Client: The site centres on a valine, a greasy side chain near the end of a target helix, just ahead of an acidic loop. The target is a CBS domain-containing protein from Bacillaceae.

Target sequence: MKVRDIMSSNIESCSSQDSLQTVASKMKQLNIGALPVVENGQVTGMITDRDVTIRAVADDNANKNVEQVMTHNVVSVSPDASVEEAAQLMAQHQIRRLPVVENGQIVGMVALGDLSVSEKSNEKAGEALTQISQQNIQ

Starting minibinder, 85 residues: SDEVRRRYAKKFKLVLQLGEALGFSPEDYGRLRDIIESFMRGEISLDEMIEANERLLRETSDPDFREFLEVFIANLRRIKARAAQ

Modelled complex:
């Protein structure tokens, strides 16, 4: 089973120049905890509700934008990759959502919950959830 | 506290927006909002806001909301320390 078979092609994203208020509103509207930062179809970063909480709430400066708080080293996956490979990336990097990138362009998003469609994928999803839970506790 | 309210007004509004966007329960968010708004209206002091948030932290169980409060309380303590200088 390939990532393209389970990914969401309806990509919600934000710009590096967006305000944190805009991103917070979008995360609430969409009920999601992470957004890719996209410029000209290319993923330039990721921003999570934890990034917003830690960096915005801890910082005195309320005028920061996405670029100032986002994660720049973005992990992504090919649509031709196996679901098992995506699960391993999520576990390795302790993340719950991956941008799907083909030819330098974002073509989808895959979430940890999407990985529960096969016996092997269920095993890897369980391992990823365990590792992510241990990080959040630690 | 009037200087803190003026100087950090945008920060406290951002905290309210983030709390709402993060989808905490109506009870948890409502209590946080009431504390912050009471401070912004001048009804409680900065010390009283810190204490109220510390009580809220002791009374809540959602791990994500607890982390949000811990970060916010730490920031409020830094603001208090800076204002004393």
């Amino acid at each position: 089973m390939k990532v393209r078979d389970i990914m969401s092609s309806n990509i919600e994203s934000c710009s590096s120049q967006d305000s944190l208020q805009t991103v917070a509103s979008k995360m609430k509207q969409l009920n999601i905890g992470a957004l890719p930062v996209v410029e000209n179809g290319q993923v330039t970063g990721m921003i999570t509700d934890r990034d917003v909480t830690i960096r915005a709430v801890a910082d005195d400066n309320a005028n920061k934008n996405v670029e100032q708080v986002m994660t720049h080293n973005v992990v992504s996956v090919s649509p031709d990759a196996s679901v098992e490979e995506a699960a391993q990336l999520m576990a390795q990097h302790q993340i719950r959502r991956l941008p799907v990138v083909e030819n330098g362009q974002i073509v989808g998003m895959v979430a940890l919950g999407d990985l529960s469609v096969s016996e092997k994928s269920n095993e890897k999803a369980g391992e990823a959830l365990t590792q992510i839970s241990q990080q959040n506790i630690q | 506290s009037d200087e803190v309210r003026r100087r950090y007004a945008k920060k406290f509004k951002l905290v309210l927006q983030l709390g709402e966007a993060l989808g905490f329960s109506p009870e948890d968010y409502g209590r946080l909002r009431d504390i912050i708004e009471s401070f912004m209206r001048g009804e409680i002091s900065l010390d009283e806001m810190i204490e109220a948030n510390e009580r809220l932290l002791r009374e809540t169980s959602d791990p994500d909301f607890r982390e949000f409060l811990e970060v916010f309380i730490a920031n409020l303590r830094r603001i208090k320390a800076r204002a004393a200088q």

Consultant: Every structure and outcome here is computed rather than measured, with each mutation judged by how a predicted interface responds.

Client: What does L to A at position 18 of the binder do?

Consultant: The modelled interaction gets weaker. Helix 1 gives up most of a hydrophobic side chain, but neither version has a reliable placement on the target, so I can't point to a lost contact.

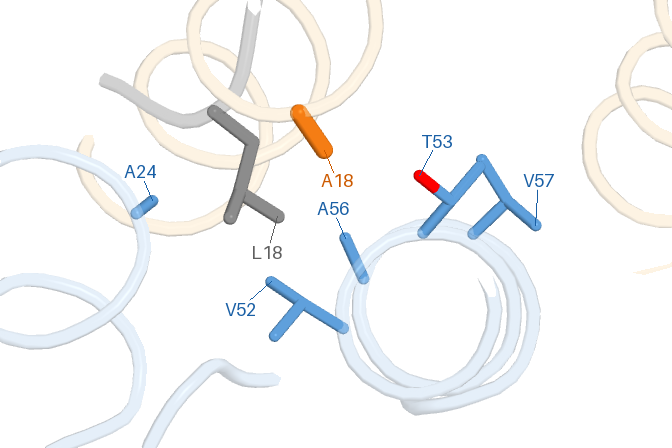
L to A at position 18, with the old side chain gray, the new one orange, and target V52, T53 and A56 blue. The close-ups each come from a single predicted structure, whose polar contacts are dashed; the description keeps to bonds found in a majority of the models.

Client: And F to Y at position 24?

Consultant: Essentially no change. The added hydroxyl makes this loop residue more polar, but the tyrosine only grazes target T53. The starting design stays the parent.

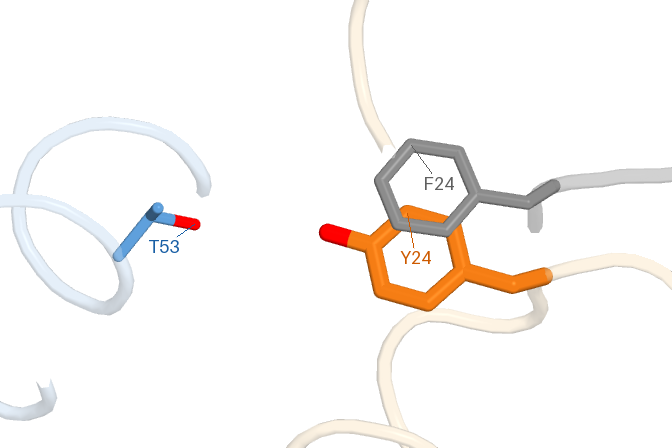
F to Y at position 24, beside target T53.

Client: What about E to W at position 20?

Consultant: That weakens the modelled interaction. A bulky ring replaces a negative charge on helix 1, though the docking is too uncertain to say which matters.

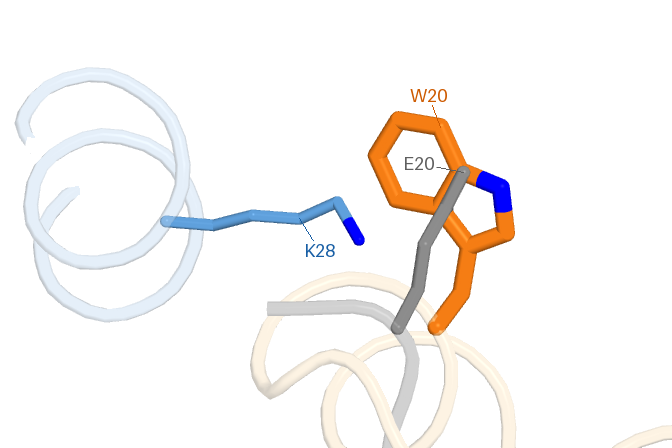
E to W at position 20, with target K28.

Client: Suppose we combine Y to V at position 8, L to Y at position 14 and V to I at position 71?

Consultant: The modelled interaction is weaker. Helix 1 loses one aromatic ring and gains another, while helix 4 gets a little bulkier. No dependable complex emerges, and the effects can't be separated.

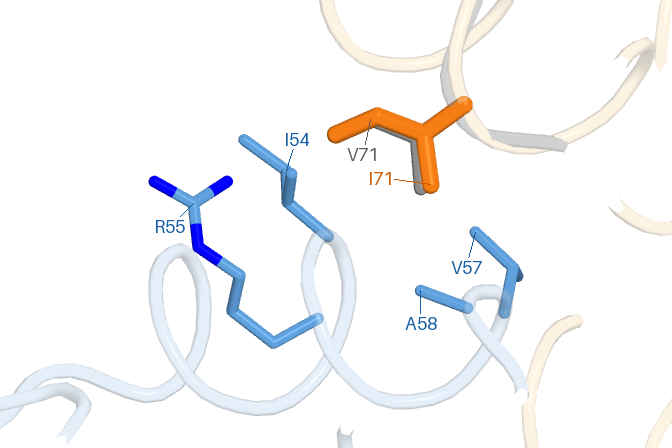
V to I at position 71, with the old binder laid onto the new pose near target I54, V57 and A58.

Client: How about K to F at position 11, L to F at position 22 and N to I at position 75?

Consultant: This mutant also has a weaker modelled interaction. It adds hydrophobic surface to helices 1 and 4 without settling into a clear position on the target.

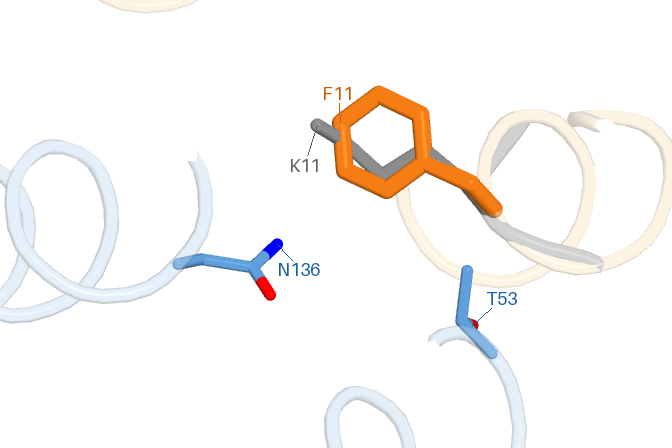
K to F at position 11, with the old binder laid onto the new pose near target T53 and N136.

Client: And K to L at position 11, E to K at position 67 and V to S at position 71?

Consultant: Weaker again in the model. Helix 1 loses a positive charge, and helix 4 has a charge reversed and a hydrophobic residue made polar. There are no trustworthy contacts to explain the result.

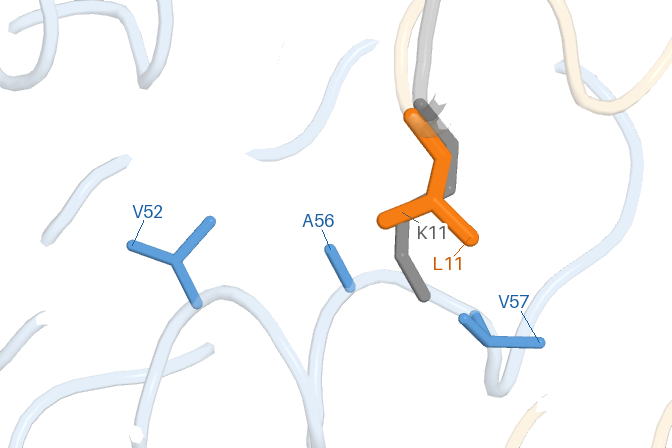
K to L at position 11, with the old binder laid onto the new pose near target V52, A56 and V57.

Client: What of L to V at position 22, E to Y at position 67 and R to A at position 82?

Consultant: Together they weaken the modelled interaction. A helix 1 side chain shrinks and helix 4 sheds charged groups, but the binder's placement remains unresolved.

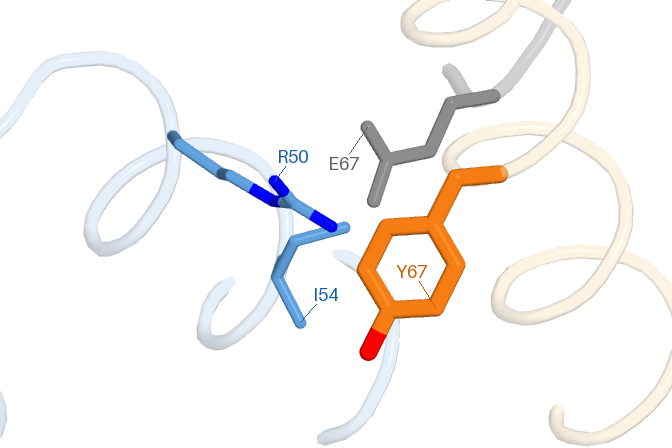
E to Y at position 67, with target R50 and I54.

Client: R to K at position 82, alone?

Consultant: The modelled interaction stays about level. Lysine keeps the positive charge on helix 4, and the docking is still uncertain.

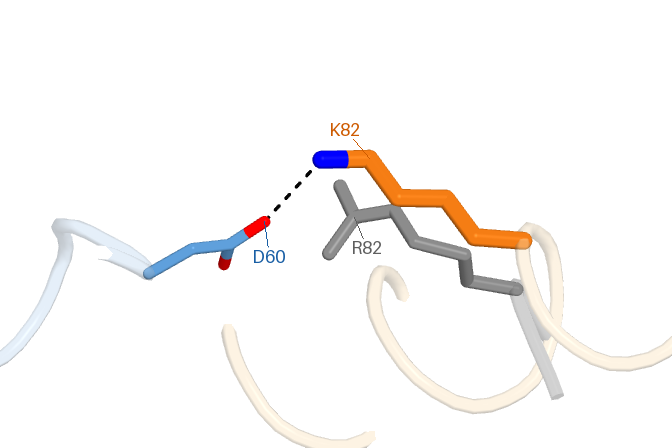
R to K at position 82, with target D60.

Client: L to H at position 18?

Consultant: It makes the modelled interaction weaker. A polar ring replaces leucine, again without a reliable complex to interpret. The parent is still the starting design.

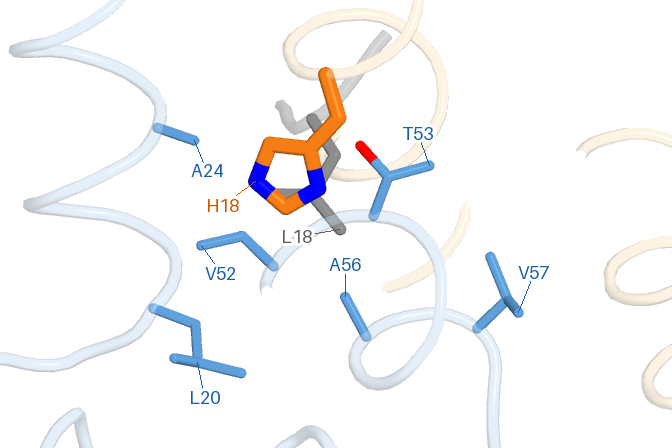
L to H at position 18, with target V52, T53 and A56.

Client: What about Y to H at position 8, L to A at position 18 and L to R at position 22?

Consultant: The modelled interaction gets stronger, and this mutant becomes the parent. Helix 1 now has a defined seat. Binder H8 rests against target D60 and hydrogen-bonds to its backbone. Binder A18 fits against target V52 and T53, and binder R22 lies along target D49 and R50, although R50 brings a like charge close.

Alanine may let the helices approach closely, but alone it weakens the starting design's modelled interaction. The gain belongs to the combination.

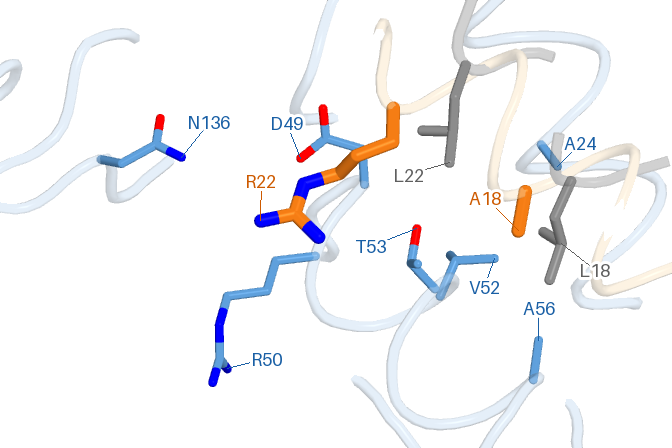
L to A at position 18 and L to R at position 22, with target D49, R50, V52 and T53.

Client: On that parent, A to L at position 21, F to Y at position 72 and I to M at position 79?

Consultant: Little changes in the modelled interaction, so the parent stays. Binder L21 reaches beyond alanine's contact with target A24 to M27, K28 and D49. On helix 4, positions 72 and 79 keep their respective target partners, V57 and D60. Binder R22 also gains contact with target T53 and escapes the nearby like charge, yet none of this adds up to a gain.

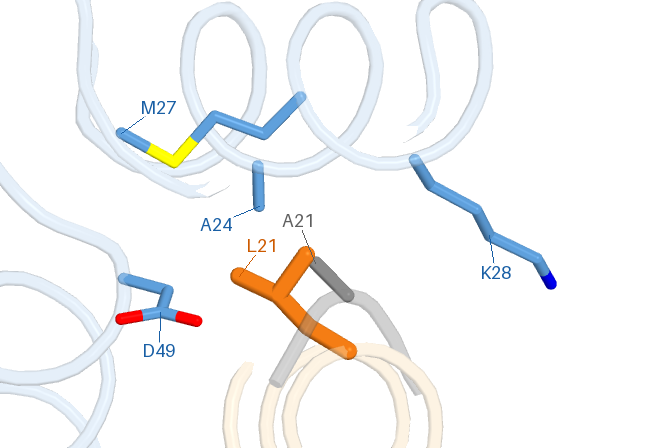
A to L at position 21, with target A24, M27, K28 and D49.

Client: I to S at position 79?

Consultant: The modelled interaction weakens. Isoleucine leans on target D60, whereas with serine the binder's placement becomes uncertain. A small polar residue probably can't supply the packing that isoleucine or methionine offers.

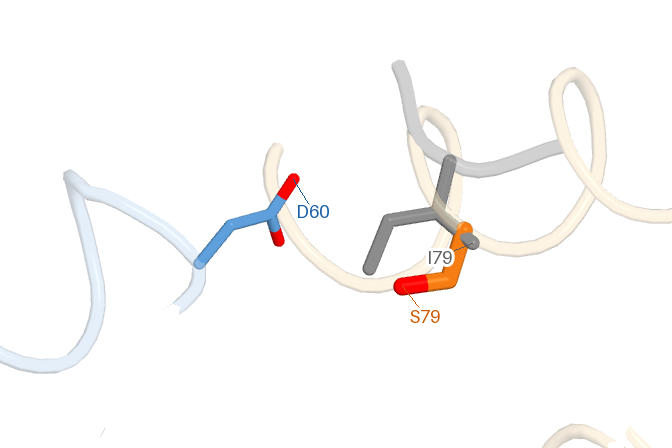
I to S at position 79, with target D60.

Client: What does F to Y at position 24 do in this parent?

Consultant: The modelled interaction becomes much stronger, and the mutation is carried forward. Phenylalanine has no consistent target contact and tyrosine merely brushes target T53, so the contacts don't explain a gain this large. The same mutation is neutral in the starting design, which suggests it depends on the changes in helix 1.

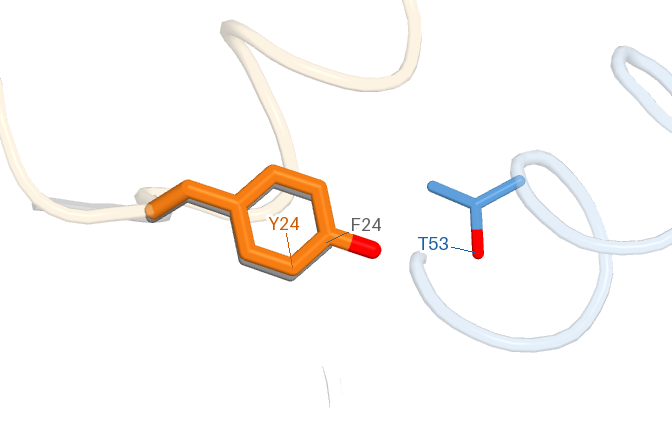
F to Y at position 24, beside target T53.

Client: F to M at position 68?

Consultant: A much stronger modelled interaction results, making this the new parent. On helix 4, phenylalanine touches target T53 and V57, while methionine keeps only V57. Meanwhile, the backbone of binder A18 gains a hydrogen bond to target T53, and binder Y24 settles against that threonine. The slimmer, flexible methionine may leave them room there.

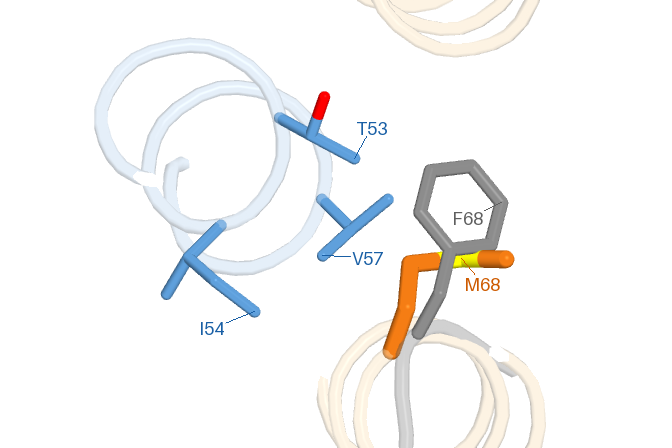
F to M at position 68, with target T53, I54 and V57.

Client: And M to L at position 68?

Consultant: That gives a weaker modelled interaction, so methionine stays. Leucine touches target T53 and I54 as well as V57, and new contacts appear elsewhere, including a hydrogen bond from binder Y24 to target R50. But binder A18 loses its hydrogen bond to target T53, and binder E20 its salt bridge to target K28. Both leucine and phenylalanine touch the threonine, so crowding it may be their shared drawback.

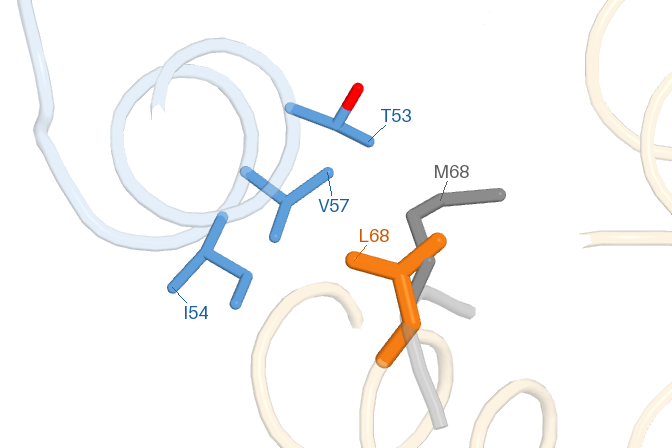
M to L at position 68, with target T53, I54 and V57.

Client: K to R at position 11?

Consultant: The modelled interaction gets much weaker. From helix 1, lysine hydrogen-bonds to the backbone of target A56, V57 and D59, and lies against D60 and N61. Arginine keeps those bonds but shifts its packing to target A62, which binder L14 stops touching. Its broad, flat tip may suit this spot less well than lysine's compact one, despite the same charge.

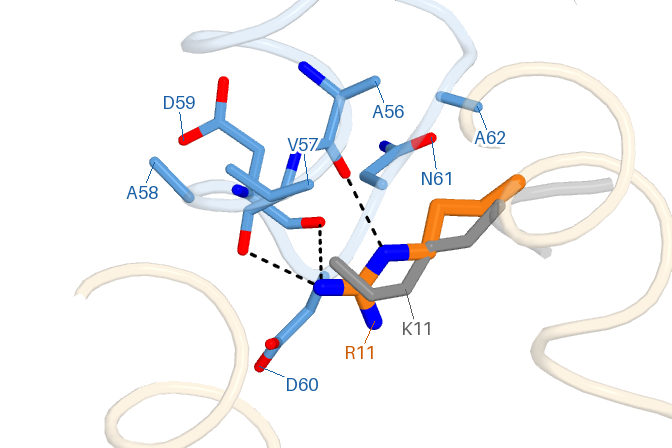
K to R at position 11, with target A56 through A62.

Client: K to Y at position 11?

Consultant: Far weaker than the parent in the model. Tyrosine only skims target T53, A56 and A62, and lysine's hydrogen bonds vanish. Binder H8 and N75 lose their bonds to the target backbone too, and binder V15 leaves target A56. Backbone oxygens at a helix end generally welcome a positive hydrogen-bond donor, a role tyrosine probably can't fill.

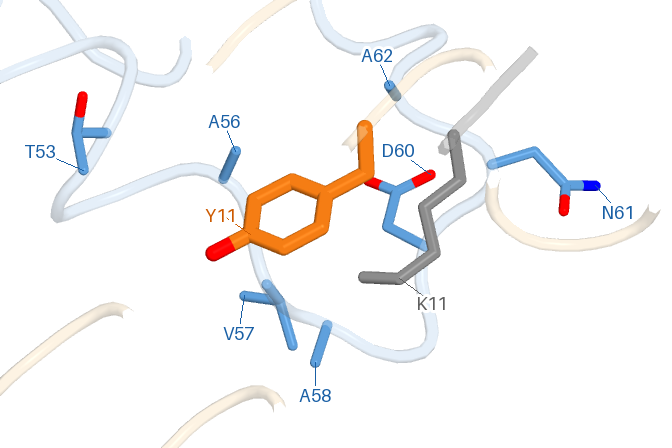
K to Y at position 11, with target T53, A56 and A62.

Client: What about K to N at position 11, A to Y at position 21 and D to Q at position 64?

Consultant: The modelled interaction weakens greatly. In the parent, binder K11 holds the target's helix end and loop, binder A21 meets target K28, and binder D64 meets target N136. The mutant has no reliable placement. Asparagine may be too short to replace lysine, but the other mutations could contribute.

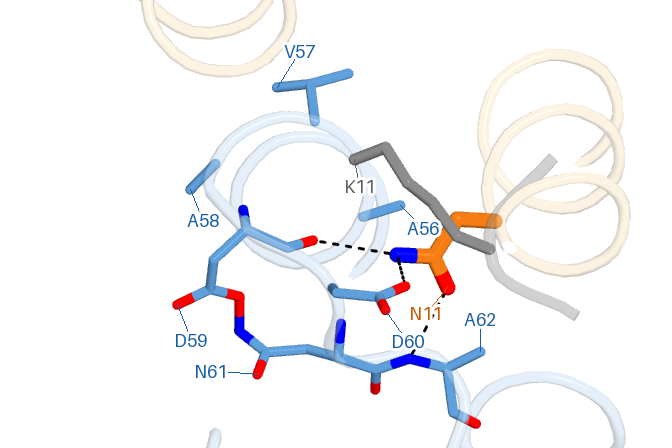
K to N at position 11, with target A56 through A62.

Client: Which design comes out best overall?

Consultant: The one carrying H8, A18, R22, Y24 and M68. Its modelled interaction is much stronger than the starting design's, and its interface is confidently predicted.

Its sequence: SDEVRRRHAKKFKLVLQAGEARGYSPEDYGRLRDIIESFMRGEISLDEMIEANERLLRETSDPDFREMLEVFIANLRRIKARAAQ

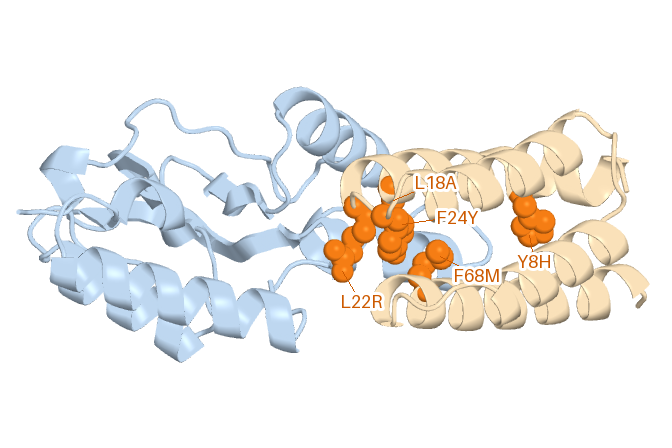
The whole final complex, with the target pale blue, the binder pale orange and the side chains that differ from the start as orange spheres.

Client: So what does this target want from a binder?

Consultant: The predictions favor hydrophobic cover for target V57, supplied by binder V15, M68, V71 and F72, with binder L14 against target L20 and A56 nearby. Around target T53 they favor a combination of small A18, aromatic Y24 and flexible M68 on the binder.

The target's helix end and acidic loop call for hydrogen-bond donors, especially binder K11, supported by H8, N75 and R78. Salt bridges complete the modelled interface, pairing binder E20, R22, E67 and R82 with target K28, D49, R50 and D60 respectively, though their individual worth isn't established.

The predictions argue against replacing binder K11, even with arginine, against leucine or phenylalanine at position 68, and against serine at position 79. They seem to reward a close fit over extra bulk, and a mutation's value depends on the parent that carries it.